# Substitutions in a minibinder against a GNAT family acetyltransferase

The starting design is a 73-residue minibinder that sets two helices against a GNAT family acetyltransferase from Bacteroidota. All structures and binding outcomes here are predictions from a modeled interface, not measurements.

Target sequence: MIIIKQIEMQDRLYKQEQDLRNRILLRPIGLPDHGWEMDDHKAWHFVAVEKDKVVGCVILVPLDQEHRSAQLKQMAVETTCQYKGIGRLLVEALLVFAKEKKFREITCHAQDTAILFYLKNGFEIYDEPFVEVGVPHHHMRIFLDAIPAY

Starting binder sequence: NQYVRELVEAASKYVDKVMSDPEEMKNAEYRLRSMMYLVKKLAKGPLSEEDNEALREIYDKLSAALEEVLRSQ

Modelled complex:
């Protein structure tokens, strides 16, 4: 059973989040461990847990002081746990939280292989394609209704 | 190609939602355009005849839905 949890950086599961990001996001492209943690202190963290193990993560980083826009970053799912809908569950929890915080817009950077995933989760492509760490990316966004979640 | 088939399924479901839900229709333009963009992007690669035909069919469905969305605005 997969459980989505929002955690703080002092949670014991944060170490597992870091390890997952290192294995899935950083090492495959030759980057050192912990290379993308600069926004972690201001982000909201979501993890997917199966049998006491973090098998997925994503963070939401506010882009302004008014909390009108935020960026979805650091989406990672354990390789052996693909096809279980973990990414969708993580995005759903993140978007519910963002509505509760009254964000109007959530953005992300999507590699070509992730475009369809974000389209299925309500995002649209905007702006011009770009290159990040040597790989083509697209800007994607979803507008949240102004109606409060509660 | 599995990614092609996943796109065709997702796009077909979204077209159905757009055409059956007035609230979705009001807000569908850019998601439809994004799916059409992805269809064109995948069509540039080497594909089987089956995948090419599926992409053409779904592009036509997406285009028709977009026309209806634009007419409703």
């Amino acid at each position: 059973m997969i459980i989505i949890k929002q955690i703080e950086m002092q949670d014991r599961l944060y170490k597992q989040e870091q390890d997952l990001r290192n294995r899935i996001l950083l090492r495959p492209i030759g980057l050192p461990d912990h290379g993308w943690e600069m926004d972690d202190h201001k982000a909201w963290h979501f993890v997917a847990v199966e049998k006491d193990k973090v098998v997925g993560c994503v963070i939401l980083v506010p882009l302004d002081q008014e909390h009108r826009s935020a960026q979805l970053k650091q989406m990672a799912v354990e390789t052996t746990c693909q096809y279980k809908g973990i990414g969708r569950l993580l995005v759903e929890a993140l978007l519910v939280f963002a509505k509760e915080k009254k964000f109007r817009e959530i953005t992300c950077h999507a590699q070509d292989t992730a475009i369809l995933f974000y389209l299925k989760n309500g995002f649209e492509i905007y702006d011009e394609p770009f290159v990040e760490v040597g790989v083509p990316h697209h800007h994607m966004r979803i507008f949240l209704d102004a109606i409060p979640a509660y | 190609n599995q990614y092609v088939r996943e796109l065709v399924e997702a796009a077909s479901k979204y077209v159905d939602k757009v055409m059956s839900d007035p609230e979705e229709m009001k807000n569908a333009e850019y998601r439809l355009r994004s799916m059409m963009y992805l269809v064109k992007k995948l069509a540039k690669g080497p594909l089987s005849e089956e995948d090419n035909e599926a992409l053409r069919e779904i592009y036509d469905k997406l285009s028709a839905a977009l026309e209806e969305v634009l007419r409703s605005q």

On binder helix 1, Y3, L7 and A10 lie along a target helix that includes D112, L116 and K120. On binder helix 2, M35, L38 and K41 meet the same target helix, while Y30, R31, S34 and Y37 reach the loop that follows it, from G122 to I125. Binder Y37 also contacts H138 on a target strand. This design is the first lead, and each variant is built on the current lead.

## 1. Y3F

Relative to the starting design, Y3F weakens the predicted association with the target. Binder Y3 hydrogen-bonds to the backbone of target D112 and L116 and rests against T113 and L116. Phenylalanine keeps only the L116 contact, suggesting that the hydroxyl helps seat helix 1 in this design. Y3 is retained.

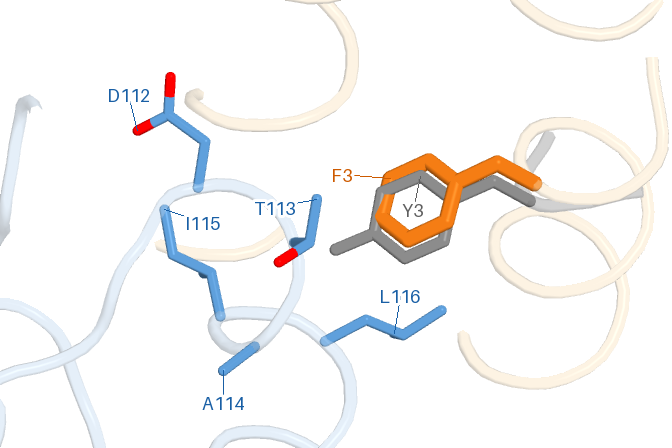
Y3F beside target D112 through L116, with the old side chain in gray, the new one in orange and target residues in blue. Each close-up shows one of several predicted models, with close polar atoms joined by dashes; the description keeps to bonds found in a majority of the models.

## 2. Y30Q

Taken on its own, Y30Q appears to favor binding in the model. Both side chains lie against target E124, but glutamine adds a hydrogen bond to the backbone of I125. A flexible amide may suit this exposed loop, although the bond need not be the whole explanation. This variant becomes the current lead.

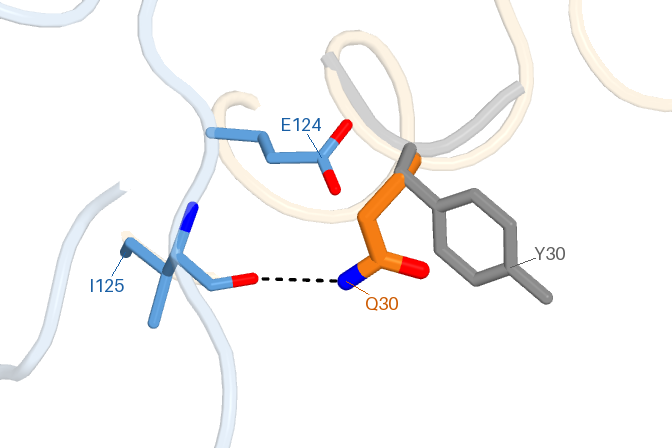
Y30Q with target E124 and I125.

## 3. L7V

With L7V, predicted binding stays about the same. The smaller valine still reaches target L116 from helix 1, which may be all this position requires. Binder Y3 loses both hydrogen bonds to the target backbone at no evident cost. The current lead keeps L7.

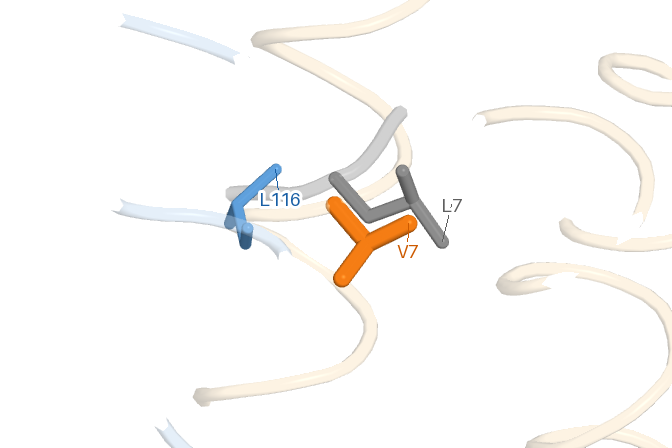
L7V with target L116.

## 4. M35F

Compared with the current lead, M35F strengthens the predicted association. Both residues contact target L119 from helix 2, and the rigid ring plausibly covers that leucine better than flexible methionine does. The gain comes even though binder Y3 loses its backbone hydrogen bonds and binder R31 loses contact with target E124. F35 is carried forward.

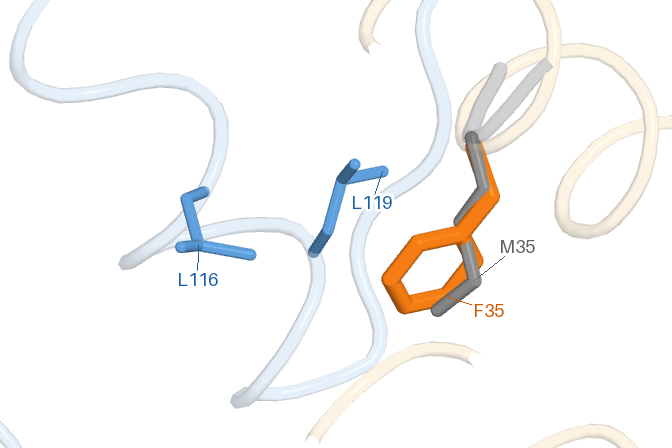
M35F with target L116 and L119.

## 5. K17L

By itself, K17L is predicted to be binding-neutral. Neither lysine nor leucine makes a lasting target contact from this site on helix 1, which probably explains why removing the charge matters little. The substitution is not kept.

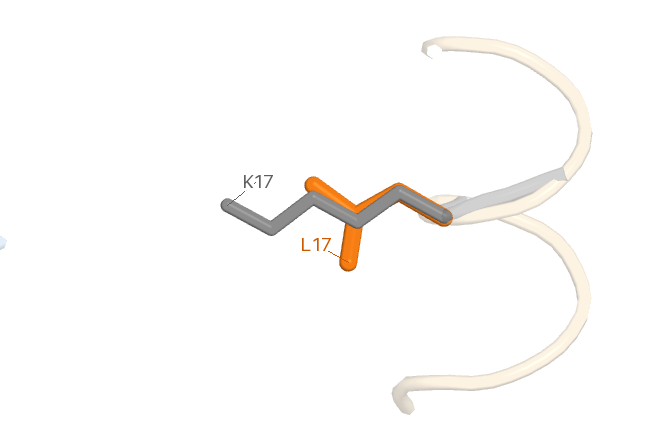
K17L, with no target residue near enough to be drawn.

## 6. L7Y

With L7Y, predicted binding drops sharply. Tyrosine touches target L116 as leucine does, and binder R31 regains contact with target E124, so the contacts do not explain the loss. A bulky ring with a polar tip may fit poorly where leucine and valine both serve. L7 stays.

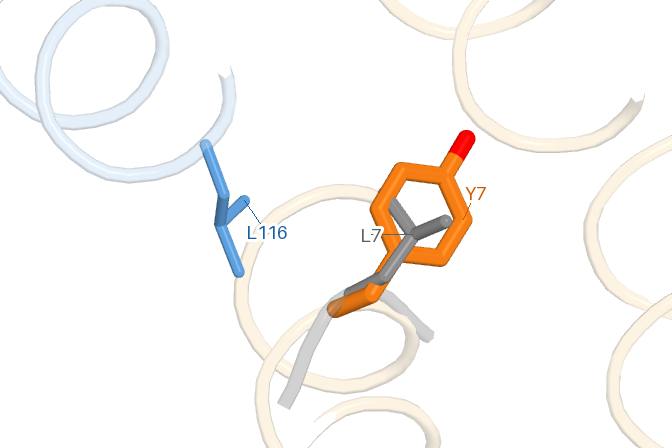
L7Y with target L116.

## 7. Y37W and L38M

Relative to the current lead, Y37W with L38M greatly weakens the modeled association. Tryptophan keeps the contacts with target I125 and H138 and adds I115, but gives up tyrosine's hydrogen bond to H138. Next to it on helix 2, L38 spans target I115, L116 and L119, whereas methionine reaches only I115. The missing bond, the reduced hydrophobic coverage or both could be responsible. Neither substitution is kept.

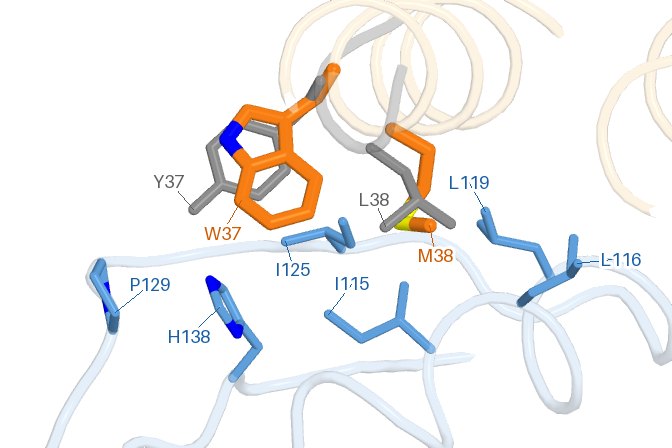
Y37W and L38M with target I115, L116, L119, I125, P129 and H138.

## 8. Q30R

On its own, Q30R appears binding-neutral in the model. Arginine preserves the contact with target E124 and the bond to the I125 backbone, and adds a salt bridge to E124. It also brings a positive charge near target R141, which may cancel that benefit. Q30 remains.

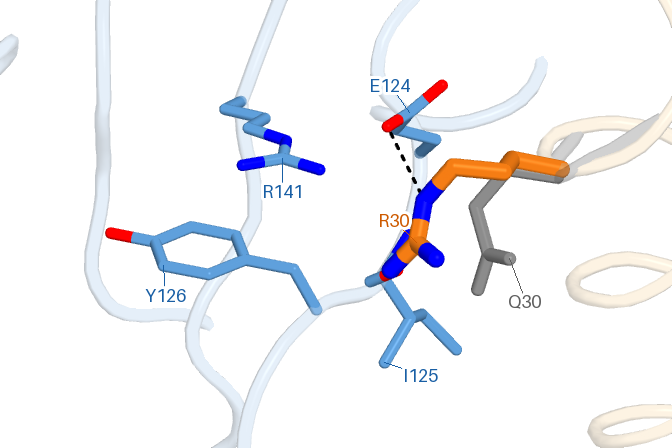
Q30R with target E124, I125, Y126 and R141.

## 9. E6V

For E6V, computed binding falls steeply. In the current lead, E6 on helix 1 leans on target L116 and forms a salt bridge with K120. Valine keeps only the L116 contact, and binder Q30 also loses its bond to the target I125 backbone. The lost charge pair may contribute, as may valine's low preference for helices. E6 is retained.

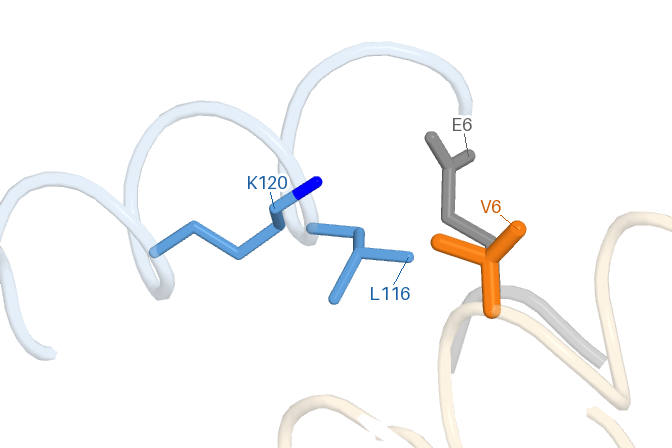
E6V with target L116 and K120.

## 10. N27R and L42V

Against the current lead, N27R with L42V strengthens the predicted association. On helix 2, N27 has no stable target contact, while the longer arginine reaches target A146. Position 42 makes no lasting contact as leucine or valine. The added reach is a plausible cause, but the two effects are not separated. Both substitutions are carried forward.

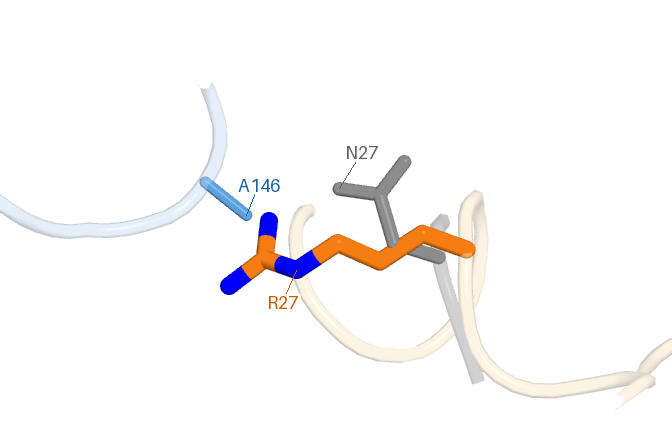
N27R with target A146.

## 11. E6L and R31M

Taken together, E6L and R31M are predicted to disfavor binding strongly. Leucine loses the salt bridge to target K120 and only grazes L116. Methionine keeps the contact with target G122 and adds F123, but cannot replace arginine's hydrogen bond to the L119 backbone. Each binder helix thus loses a polar link, and either loss may matter. The pair is dropped.

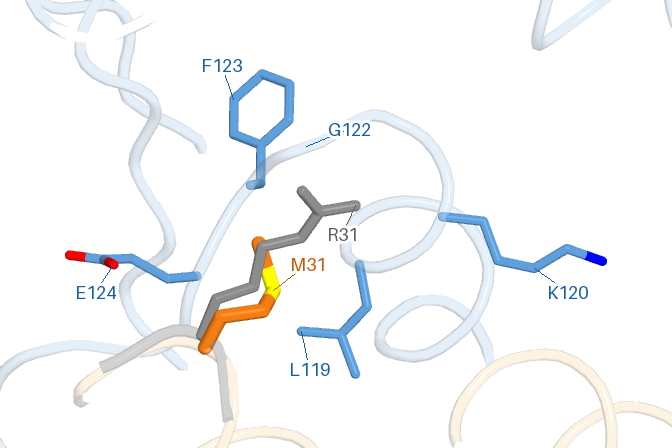
R31M with target L119, K120, G122, F123 and E124.

## 12. K41L

With K41L, expected binding is essentially unchanged. Leucine still rests against target D112 but cannot form lysine's salt bridge. That charge pair seems to add little, as is common when water competes for the charges. The current lead keeps K41.

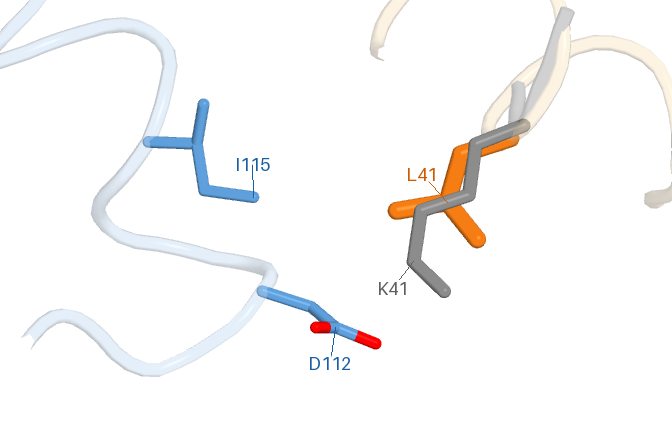
K41L with target D112 and I115.

## 13. E6Y

Relative to the current lead, E6Y weakens the computed association. Tyrosine forms no salt bridge with target K120 and makes only marginal contact with L116. Glutamate probably suits the site because it can serve both the leucine and the lysine. E6 stays.

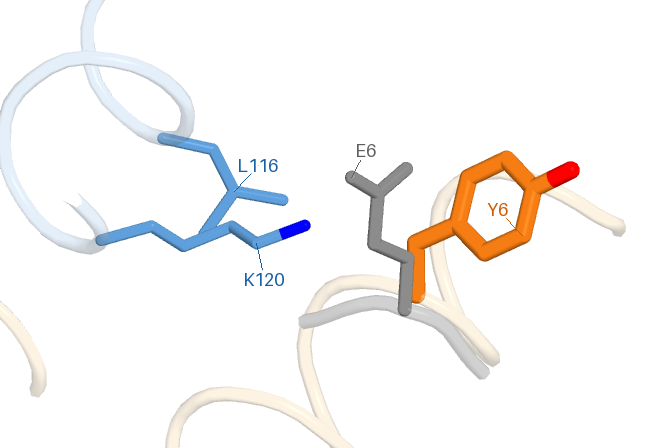
E6Y with target L116 and K120.

## 14. E6Y and F35M

As a pair, E6Y and F35M appear to disfavor binding in the model. Tyrosine again loses the bridge to target K120 and most of the L116 contact, while methionine still meets L119. Each residue is the less favored option in an earlier single substitution, so both may contribute. Neither is kept.

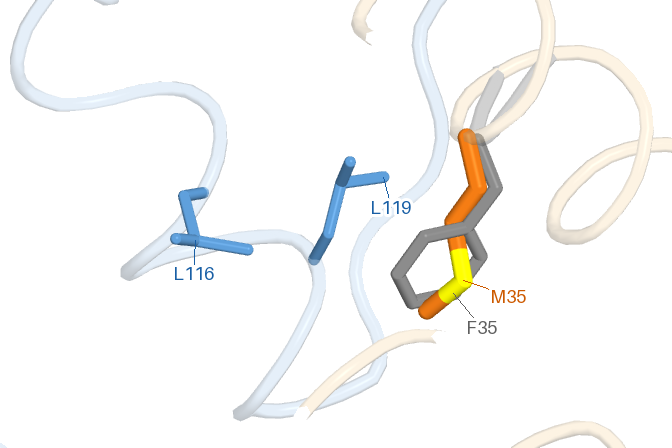
F35M with target L116 and L119.

## 15. L7F

With L7F, predicted binding goes down. Contact with target L116 persists, so no lost interaction accounts for the result. Valine is tolerated here while both rings are penalized, which suggests limited room. The larger penalty for tyrosine may reflect its hydroxyl. L7 is retained.

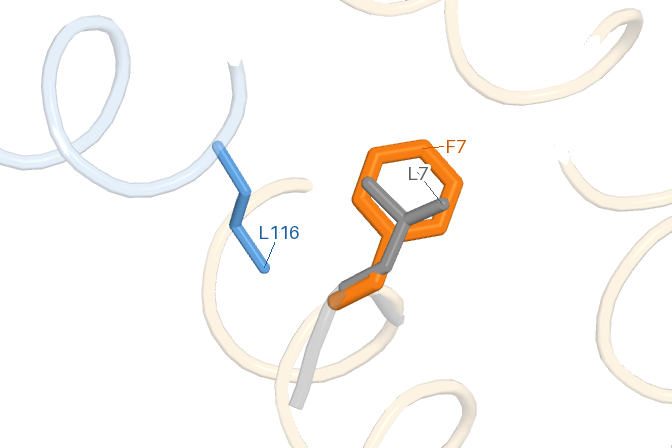
L7F with target L116.

## 16. R27V and K41H

Compared with the current lead, R27V with K41H weakens the modeled association. Valine loses arginine's contact with target A146. Histidine stays against target D112, trading the salt bridge for a hydrogen bond. Because K41L gives up that bridge without evident cost, position 27 is the likelier cause, though this is not isolated. The current lead is unchanged.

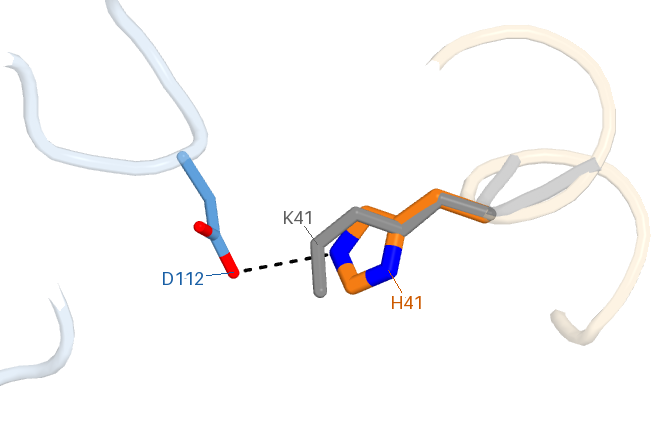
K41H with target D112.

## 17. E6F and F35Y

Taken together, E6F and F35Y are predicted to be binding-neutral. F6 loses the salt bridge to target K120 and scarcely meets L116, while Y35 keeps a ring against L119. The other variants lacking E6 all fare worse, and the contacts do not explain this exception. Y35 may offset a loss, or phenylalanine may be better tolerated at position 6. The pair is not adopted.

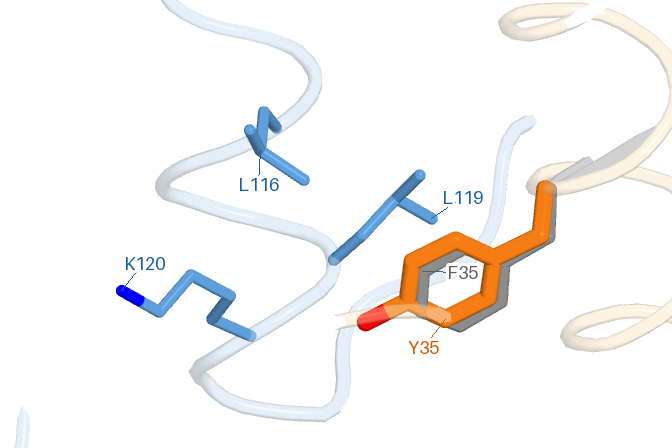
F35Y with target L116, L119 and K120.

## 18. A10I and K41N

For A10I with K41N, computed binding declines. Isoleucine keeps alanine's contact with target K120 and adds L116, while the short asparagine loses the salt bridge and only brushes D112. Binder R31 also regains contact with target E124. Crowding at position 10 or poor reach at position 41 could explain the decline. Neither substitution is kept.

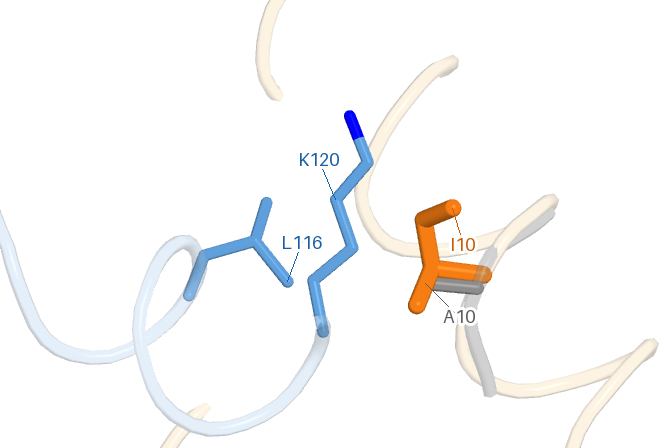
A10I with target L116 and K120.

## 19. Q30W

Relative to the current lead, Q30W does not appreciably alter the predicted association. Tryptophan lies against target E124 but loses the hydrogen bond to the I125 backbone. That bond is therefore not essential, perhaps because a broad ring can compensate. The contacts do not explain why tryptophan matches glutamine when tyrosine does not. Q30 remains.

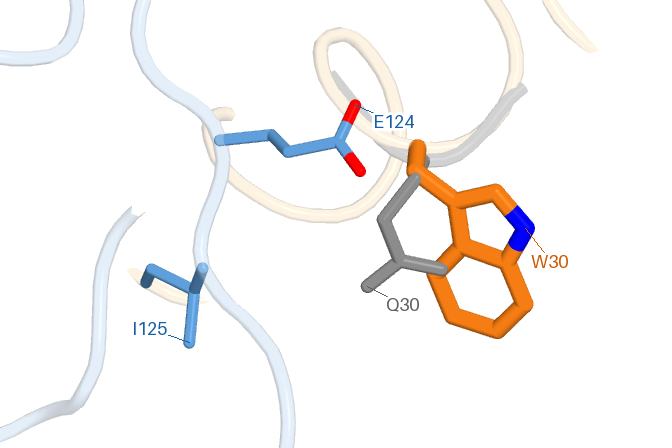
Q30W with target E124 and I125.

## The final design

The best design overall is variant 10, which carries N27R, Y30Q, M35F and L42V. It is predicted to bind far better than the starting design, and its interface is modeled with confidence.

Final binder sequence: NQYVRELVEAASKYVDKVMSDPEEMKRAEQRLRSFMYLVKKVAKGPLSEEDNEALREIYDKLSAALEEVLRSQ

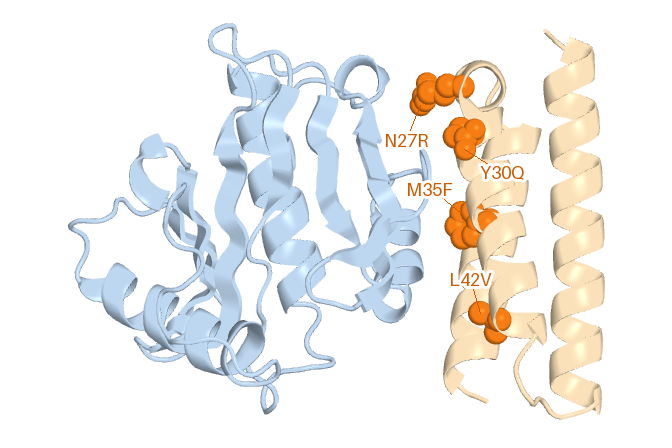
The final complex, with the target in pale blue, the binder in pale orange and side chains that differ from the start as orange spheres.

## What the predictions favor

The predictions favor hydrophobic coverage of target I115, L116 and L119. Binder L38 spans all three, and phenylalanine at position 35 is preferred to methionine against L119. Position 7 calls for an aliphatic leucine or valine against target L116. At position 3, tyrosine is preferred to phenylalanine in the starting design, although its hydrogen bonds are absent from the final model.

Around this patch, the favored binder is polar. Its E6 pairs with target K120, its R31 bonds to the L119 backbone, its Q30 and S34 bond to the I125 backbone, and its Y37 bonds to H138. Binder R27 extends the interface to target A146. Support for R27, R31, Y37 and L38 comes only from paired substitutions, and S34 is untested. There is latitude at position 30 for arginine or tryptophan, and at positions 17 and 41 for leucine.

The models argue against aromatic rings at position 7 and against valine or tyrosine in place of E6. They also disfavor the pairs R27V with K41H and A10I with K41N, and more strongly Y37W with L38M and E6L with R31M, both of which give up a hydrogen bond at the edge of the hydrophobic patch.